The site considered here, on a DsbA family protein from an unclassified Vibrio, is a largely hydrophobic surface of leucines and aromatic rings bordered by charged side chains. A binder must cover the nonpolar groups without leaving polar partners buried and unsatisfied. The starting point is a three-helix minibinder of 67 residues. All structures and binding outcomes below come from computation, not experiment.

Target sequence: MNKNIDYYFTTASPLANLASLADDFLRSRSDKSLIYKPISITQMIENSIEPAIECRLHSIADHCLPDKIVIALQETRNNVGEFVIKVWSALWLYDKDLNDINELKDILRSMGLDAELVLRYANSKDVQSIYKSNTTEAITRNSLGLTMTDQRIFVR

Starting binder: SSSGESAEERQERVRREGRKTREQLRKVQPEDSPKMQVAEAELEVAMAELEELAALDGEDLDALLEQ

The two are predicted to dock like this:
């Protein structure tokens, strides 16, 4: 029985650089941490009944590969928070094109990681399955943002 | 936590980081852009969630995490 907090998000989110604060607050005061659960913008849109929500999600770039890299890093016990912050900076502060695989490789190499190995796993069927599962969980729980495994800390 | 950072100090750190994030975005993103509209909406939600988490003392955090 784990009491970790689920964080449903996309790396394209402008708030992604702040997730490390939540993780720090948990780790400093408990044996719990964030579980990073990237969600598919496309699948969220396909299951949304609100046109305004759909329109807003379409404004976020379709960058599912960085989201899959988060899953790959977490499954291999690498530093997810560092990657999330670097992706946020690239996207929001420097307007980099994160569909450009070379930008993602540069980030991964800056972290001391084997970029090709990480990307190969991120593109695997195992990671795709987790990505879909995270998205289905978020839709079913009607959750985006911070939530507990079995209860929400926050709605939306 | 007994780390010396009070709930108020954690909340102030959240507010400071949120202001810093907003200023960083404002310097590089057009104010009216769809990208900035998304940023403001998402940031508002994240700040509220982080402030609530930051406000919890150890007993409240333990109670929340216990279920």
């Amino acid at each position: 029985m784990n009491k970790n907090i689920d964080y449903y998000f996309t790396t394209a989110s402008p708030l992604a650089n702040l997730a490390s604060l939540a993780d720090d607050f948990l780790r400093s005061r408990s044996d719990k941490s964030l579980i990073y659960k990237p969600i598919s913008i496309t699948q969220m849109i396909e299951n949304s009944i609100e046109p305004a929500i759909e329109c807003r999600l379409h404004s976020i770039a379709d960058h599912c590969l960085p989201d899959k890299i988060v899953i790959a890093l977490q499954e291999t016990r690498n530093n997810v928070g560092e990657f999330v912050i670097k992706v946020w900076s690239a996207l929001w502060l420097y307007d980099k094109d994160l569909n450009d695989i070379n930008e993602l490789k540069d980030i991964l190499r800056s972290m001391g990681l084997d970029a090709e190995l990480v990307l190969r796993y991120a593109n695997s069927k195992d990671v795709q399955s987790i990505y879909k599962s995270n998205t289905t969980e978020a839709i079913t729980r009607n959750s985006l943002g911070l939530t507990m495994t079995d209860q929400r800390i926050f709605v939306r | 936590s007994s780390s010396g950072e009070s709930a108020e100090e954690r909340q102030e750190r959240v507010r400071r980081e949120g202001r810093k994030t907003r200023e960083q975005l404002r310097k590089v993103q057009p104010e009216d852009s769809p990208k900035m509209q998304v940023a403001e909406a998402e940031l508002e939600v994240a700040m509220a969630e982080l402030e609530e988490l930051a406000a919890l003392d150890g007993e409240d955090l333990d109670a929340l995490l216990e279920q």

Binder helices 1 and 2 make most of the initial contacts, lying against target L21, F25, W88 and W92. Each design is built from the best so far, the incumbent, and compared with it. Target residues are labelled as such; all others belong to the binder.

## Design 1

With L50->N, the predicted affinity of the binder for the target stays about where it was. In helix 2, L50 packs against target L18, L21 and A22, which the polar asparagine only grazes. The contacts do not explain this tolerance, and the starting design remains the incumbent.

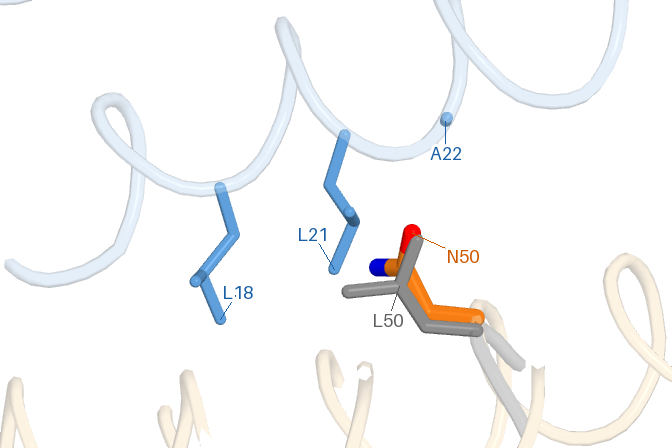
L50->N beside target L18, L21 and A22, with the old side chain gray, the new one orange and target residues blue. The close-ups each come from a single predicted structure, whose polar contacts are dashed; the description keeps to bonds found in a majority of the models.

## Design 2

The edits are Q29->M/A41->Y/M47->F/L50->A. Predicted affinity: worsened. No reliable binding arrangement emerges. The set removes the hydrogen-bonding amide of Q29, shortens L50 and puts rings at two helix 2 positions that lacked steady contact, but no single cause can be assigned.

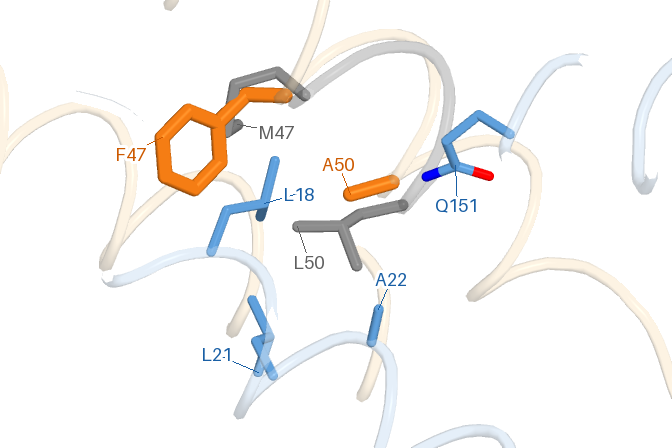
L50->A and M47->F with target L18, L21, A22 and Q151.

## Design 3

The Q29->W variant is predicted to bind more strongly than the incumbent. In helix 1, Q29 hydrogen-bonds to target D95 and the backbone of target W92. Tryptophan keeps the backbone bond and packs against both residues, probably helping because its indole combines a hydrogen-bond donor with a broad nonpolar face. This design becomes the incumbent.

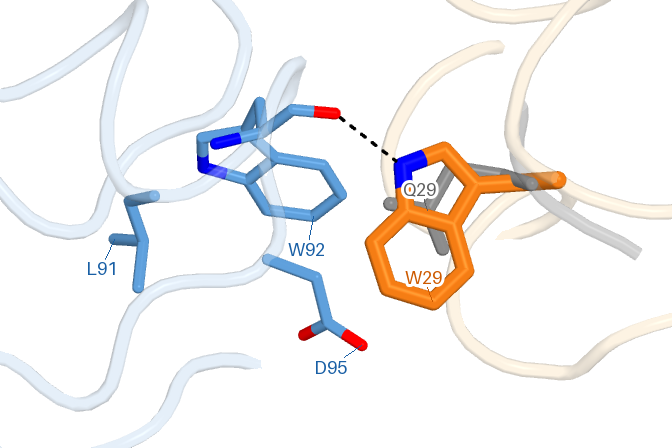
Q29->W with target L91, W92 and D95.

## Design 4

With V14->F/T21->I/L25->I/E42->Y, predicted affinity falls. F14 moves from target F25 to target L21, I21 cannot hydrogen-bond to target N17, and I25 loses target W92. Y42 replaces a salt bridge to target R56 with a bond to its backbone, while R13 loses its bridge to target D24. The added nonpolar surface may not repay these polar losses.

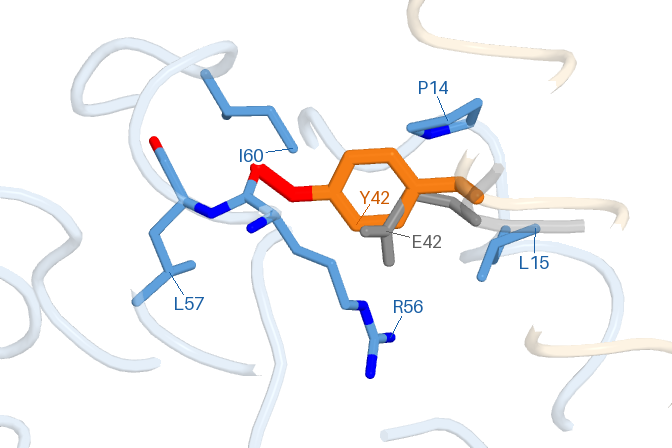
E42->Y with target P14, L15, R56, L57 and I60.

## Design 5

The edits are K35->R/L56->S. Predicted affinity: improved. R35, in helix 2, gives up the lysine's contact with target W92 and salt bridge to target D95. Loop residue S56 keeps the hydrogen bond to target R29, which uses the binder backbone and so needs no leucine. The binder shifts, bringing E17 into a hydrogen bond with target N17 and Q24 against target W92. This repositioning may underlie the gain, and both edits carry forward.

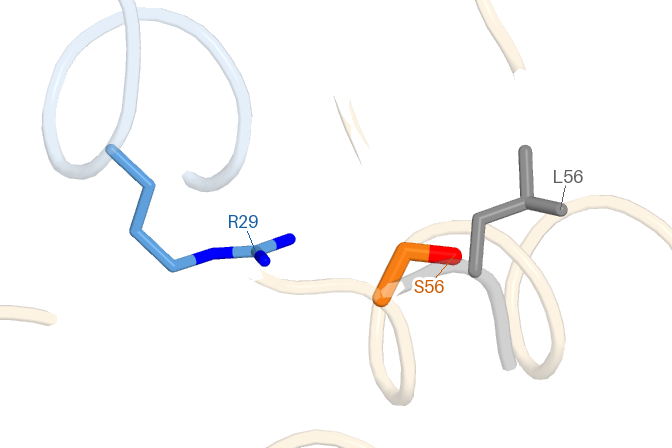
L56->S with target R29.

## Design 6

The E17->M/R35->V/L43->I/L64->R variant is expected to bind far less strongly than the incumbent. M17 packs on target L18 and L21 but forfeits the bond to target N17. V35 and I43 gain nonpolar contacts, R64 skims target F154, and Q24 leaves target W92. The polar loss is plausible as a cause, but is not isolated.

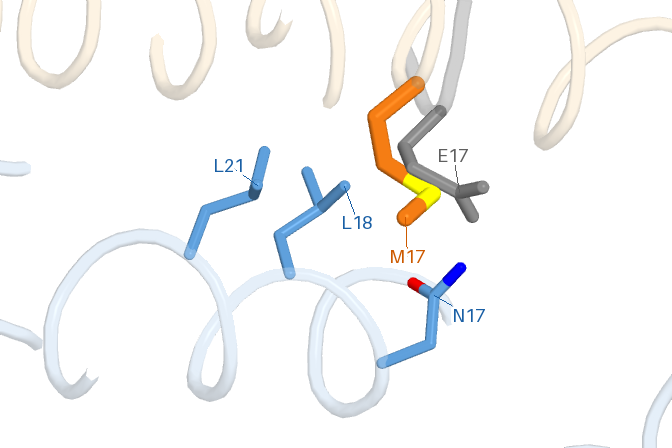
E17->M with target N17, L18 and L21.

## Design 7

With E42->A/Q67->L, computed affinity falls sharply. Helix 2 position 42 trades target A52 for target L15, and the terminal leucine finds no steady partner. The binder moves, losing the contacts of E17 with target N17 and Q24 with target W92.

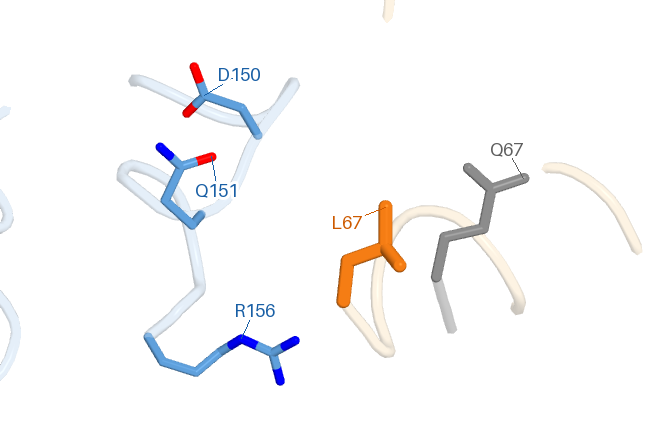
Q67->L with target D150, Q151 and R156.

## Design 8

The edits are S2->T/V28->K/W29->F/A54->W. Predicted affinity: much worsened. K28 packs on target W92, and W54 retains the alanine's contact with target F25, but V14 loses that ring, perhaps through crowding. F29, smaller than tryptophan and without its donor, loses target C55 and L57. Either aromatic edit could contribute.

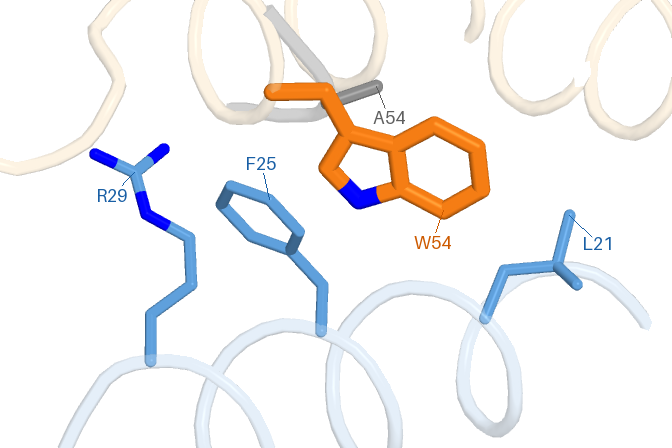
A54->W with target L21, F25 and R29.

## Design 9

The T21->I/Q24->E/E42->A/Q67->L variant is predicted to bind far less strongly than the incumbent. The model cannot place it with confidence. E24 would bring a charge to where glutamine meets target W92 and L93, but the other pair of edits from design 7 already fares very poorly without it.

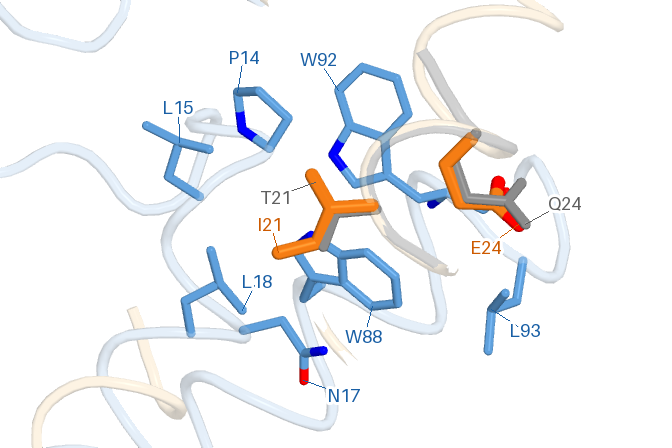
T21->I and Q24->E, laid onto the earlier pose, with target P14, L15, N17, L18, W88, W92 and L93.

## Design 10

With E42->A alone, predicted affinity falls. As in design 7, position 42 moves from target A52 to target L15, and the shifted binder loses the same E17 and Q24 contacts. The longer glutamate apparently helps hold helix 2 against the target loop containing A52.

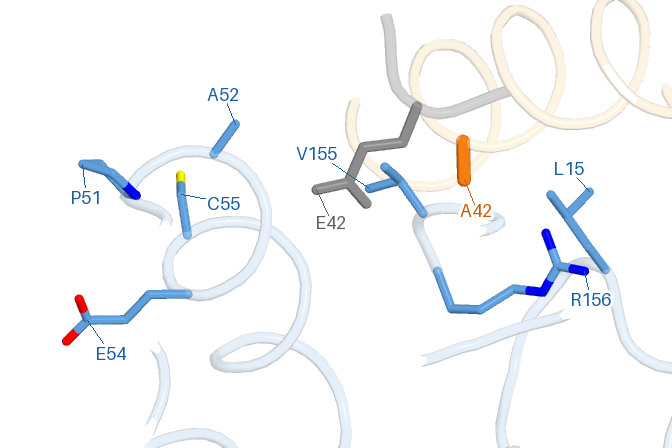
E42->A with target L15, P51, A52, E54, C55, V155 and R156.

## Design 11

The edit is Q67->L. Predicted affinity: about maintained. Glutamine makes no steady contact here and leucine only brushes target M148, so the incumbent stands. The loss in design 7 therefore seems to stem mainly from E42->A, although the pair fares worse than that edit alone.

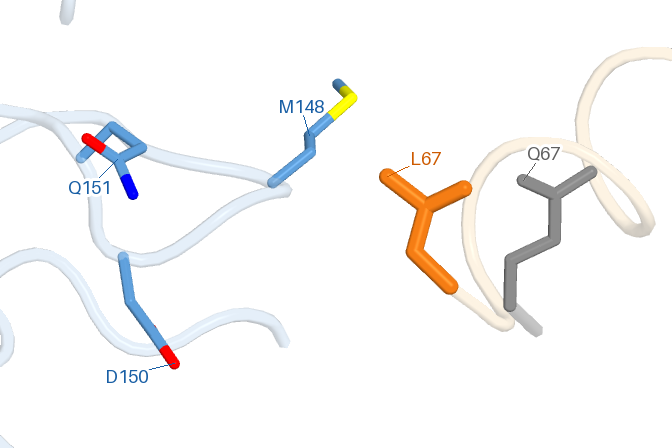
Q67->L with target M148, D150 and Q151.

## Design 12

The G18->Y variant is expected to bind less strongly than the incumbent. This helix 1 glycine lies just within reach of target L18, yet tyrosine makes no steady contact. The binder shifts, again losing the E17 bond to target N17 and the Q24 contact with target W92. There may be too little room for a ring.

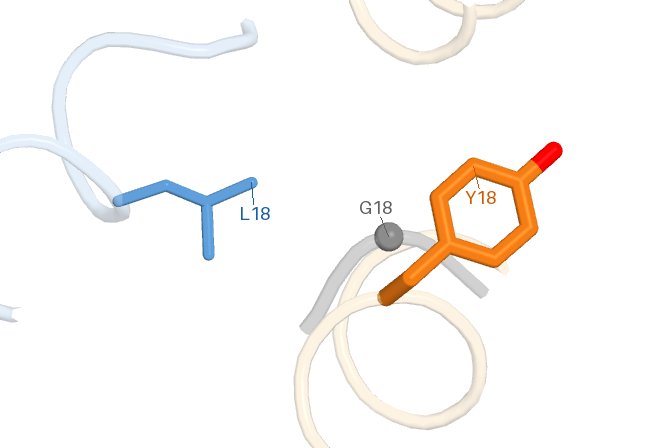
G18->Y with target L18.

## Design 13

With E49->L/L50->F, modelled affinity drops steeply. L49 barely reaches target F154, against which glutamate packed, and F50 meets only the leucine's existing partners, target L18 and A22. The same E17 and Q24 contacts disappear as the binder moves, suggesting that this more hydrophobic pair fits less well.

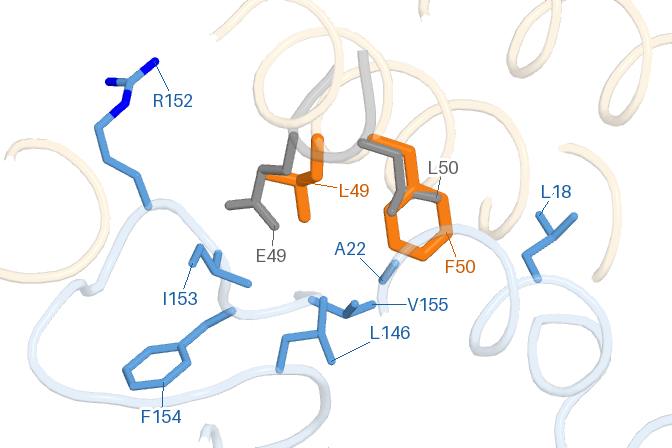
E49->L and L50->F with target L18, A22, L146, R152, I153, F154 and V155.

## Design 14

The edits are P30->G/V38->A/V45->A/Q67->L. Predicted affinity: improved. Loop position 30 and helix 2 positions 38 and 45 have no steady target contact before or after. L67 now packs on target K32, W29 gains target E54, and E42 gains target I53. Since Q67->L alone is neutral, the smaller side chains and more flexible loop may let the helices settle closer. All four edits carry forward.

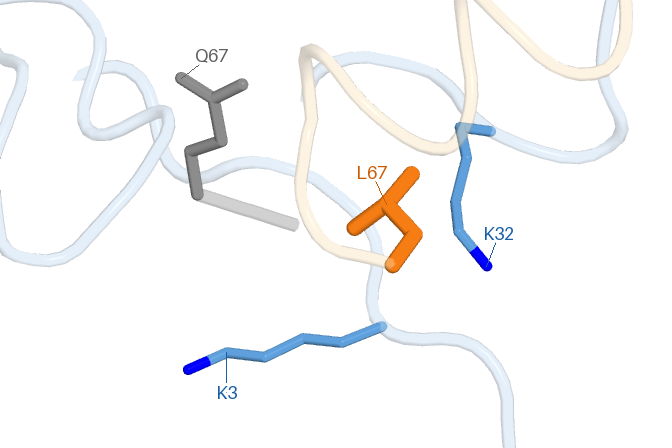
Q67->L with target K3 and K32, the old binder laid onto the new pose.

## Design 15

The A39->G/E66->L variant is predicted to bind less strongly than the incumbent. Without its methyl group, position 39 scarcely touches target I53, and glycine may also loosen helix 2. In the tail, L66 loses the glutamate's contact with target T149. E49 also parts from target F154.

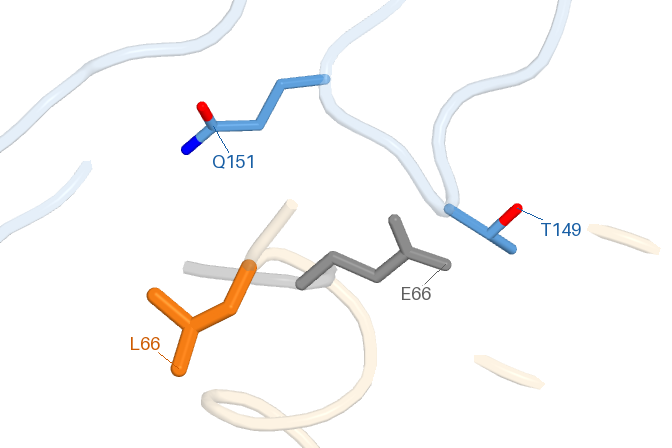
E66->L with target T149 and Q151.

## Design 16

With T21->I, computed affinity is essentially unchanged. Isoleucine keeps the helix 1 contact with target W88 and adds target P14, L15 and L18. Both β-branched residues seem to fit, but the wider packing brings no clear gain, and threonine stays.

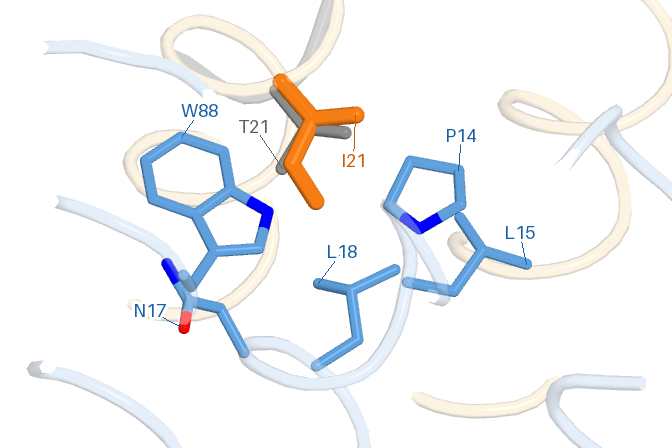
T21->I with target P14, L15, N17, L18 and W88.

## Design 17

The edits are R10->M/E17->V/E42->Y/E49->I. Predicted affinity: worsened. M10 removes a positive charge near target R29, and Y42 adds target L15 and V155. However, V17 cannot hydrogen-bond to target N17, I49 loses target F154, and the binder shifts. These losses may outweigh any relief of repulsion.

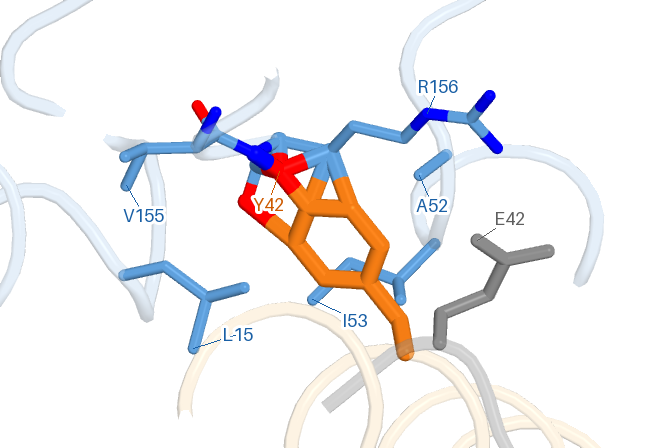
E42->Y with target L15, A52, I53, V155 and R156.

## Design 18

The L53->I variant is expected to bind less strongly than the incumbent. This helix 2 position keeps target M148 and its backbone bond to target R29, but exchanges target A22 for target F25. As the residues are isomers, shape is the likely cause: branching near the backbone may keep isoleucine from target A22.

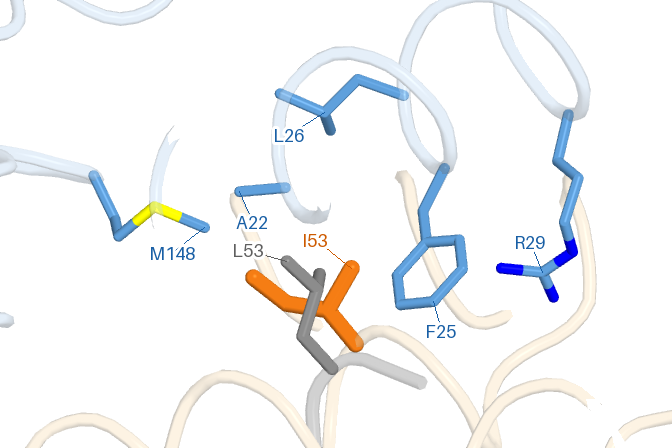
L53->I with target A22, F25, L26, R29 and M148.

## Design 19

With E17->M/L25->P/E42->Q/L64->R, predicted affinity falls sharply. P25 loses the leucine's packing on target P14, I53 and W92, and proline probably distorts helix 1. M17 loses the bond to target N17 and R64 has no steady partner. Q42 gains a bond to the backbone of target A52 but leaves target I53. The individual effects remain unresolved.

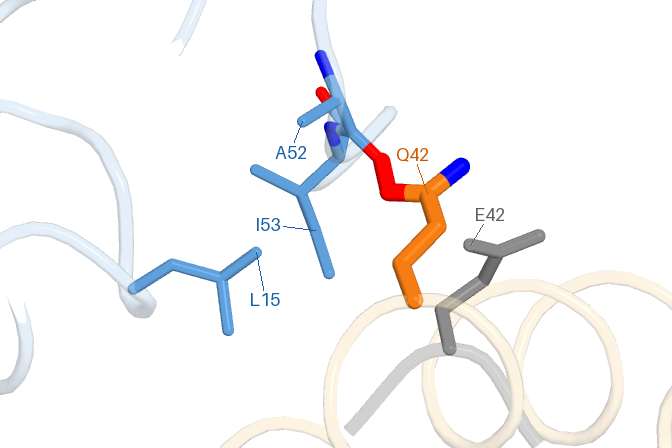
E42->Q with target L15, A52 and I53.

## What the predictions favor

Design 14 is the best overall, carrying Q29->W/P30->G/K35->R/V38->A/V45->A/L56->S/Q67->L. Its interface is modelled with confidence, and its predicted binding is far stronger than the starting design's.

Final binder: SSSGESAEERQERVRREGRKTREQLRKVWGEDSPRMQAAEAELEAAMAELEELAASDGEDLDALLEL

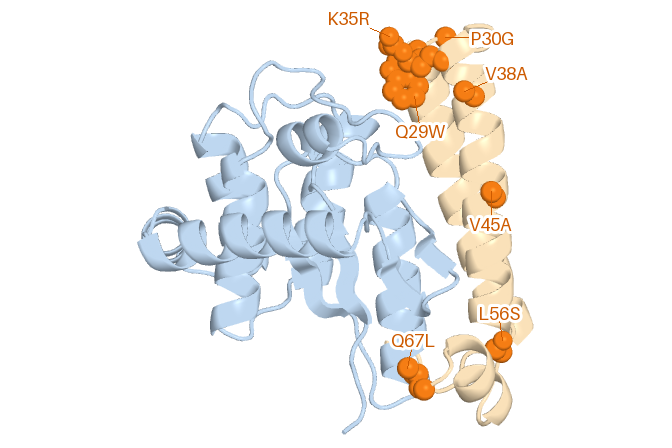
The final complex, with the target pale blue, the binder pale orange and side chains that differ from the start as orange spheres.

The predictions favor nonpolar packing framed by polar contacts. In helix 1, L25 and W29 cover target I53 and W92, with Q24 alongside; tryptophan at 29 is the only gain traced to a single edit. V14 and A54 meet target F25. In helix 2, L50 covers target L18 and A22, though asparagine is tolerated in the starting design, while leucine outperforms isoleucine at 53 and glutamate outperforms alanine at 42.

Around this core, E17 hydrogen-bonds to target N17, and the backbone at 53 and 56 engages target R29. R13, R35 and E52 form salt bridges with target D24, E54 and R152, respectively. Small residues at 30, 38 and 45 are favored as part of a set.

The predictions disfavor tyrosine at 18 and, on weaker evidence from combined edits, proline at 25, glycine at 39 and nonpolar replacements for E17 or E49. Added hydrophobic bulk appears useful only where it fits without displacing the surrounding contacts.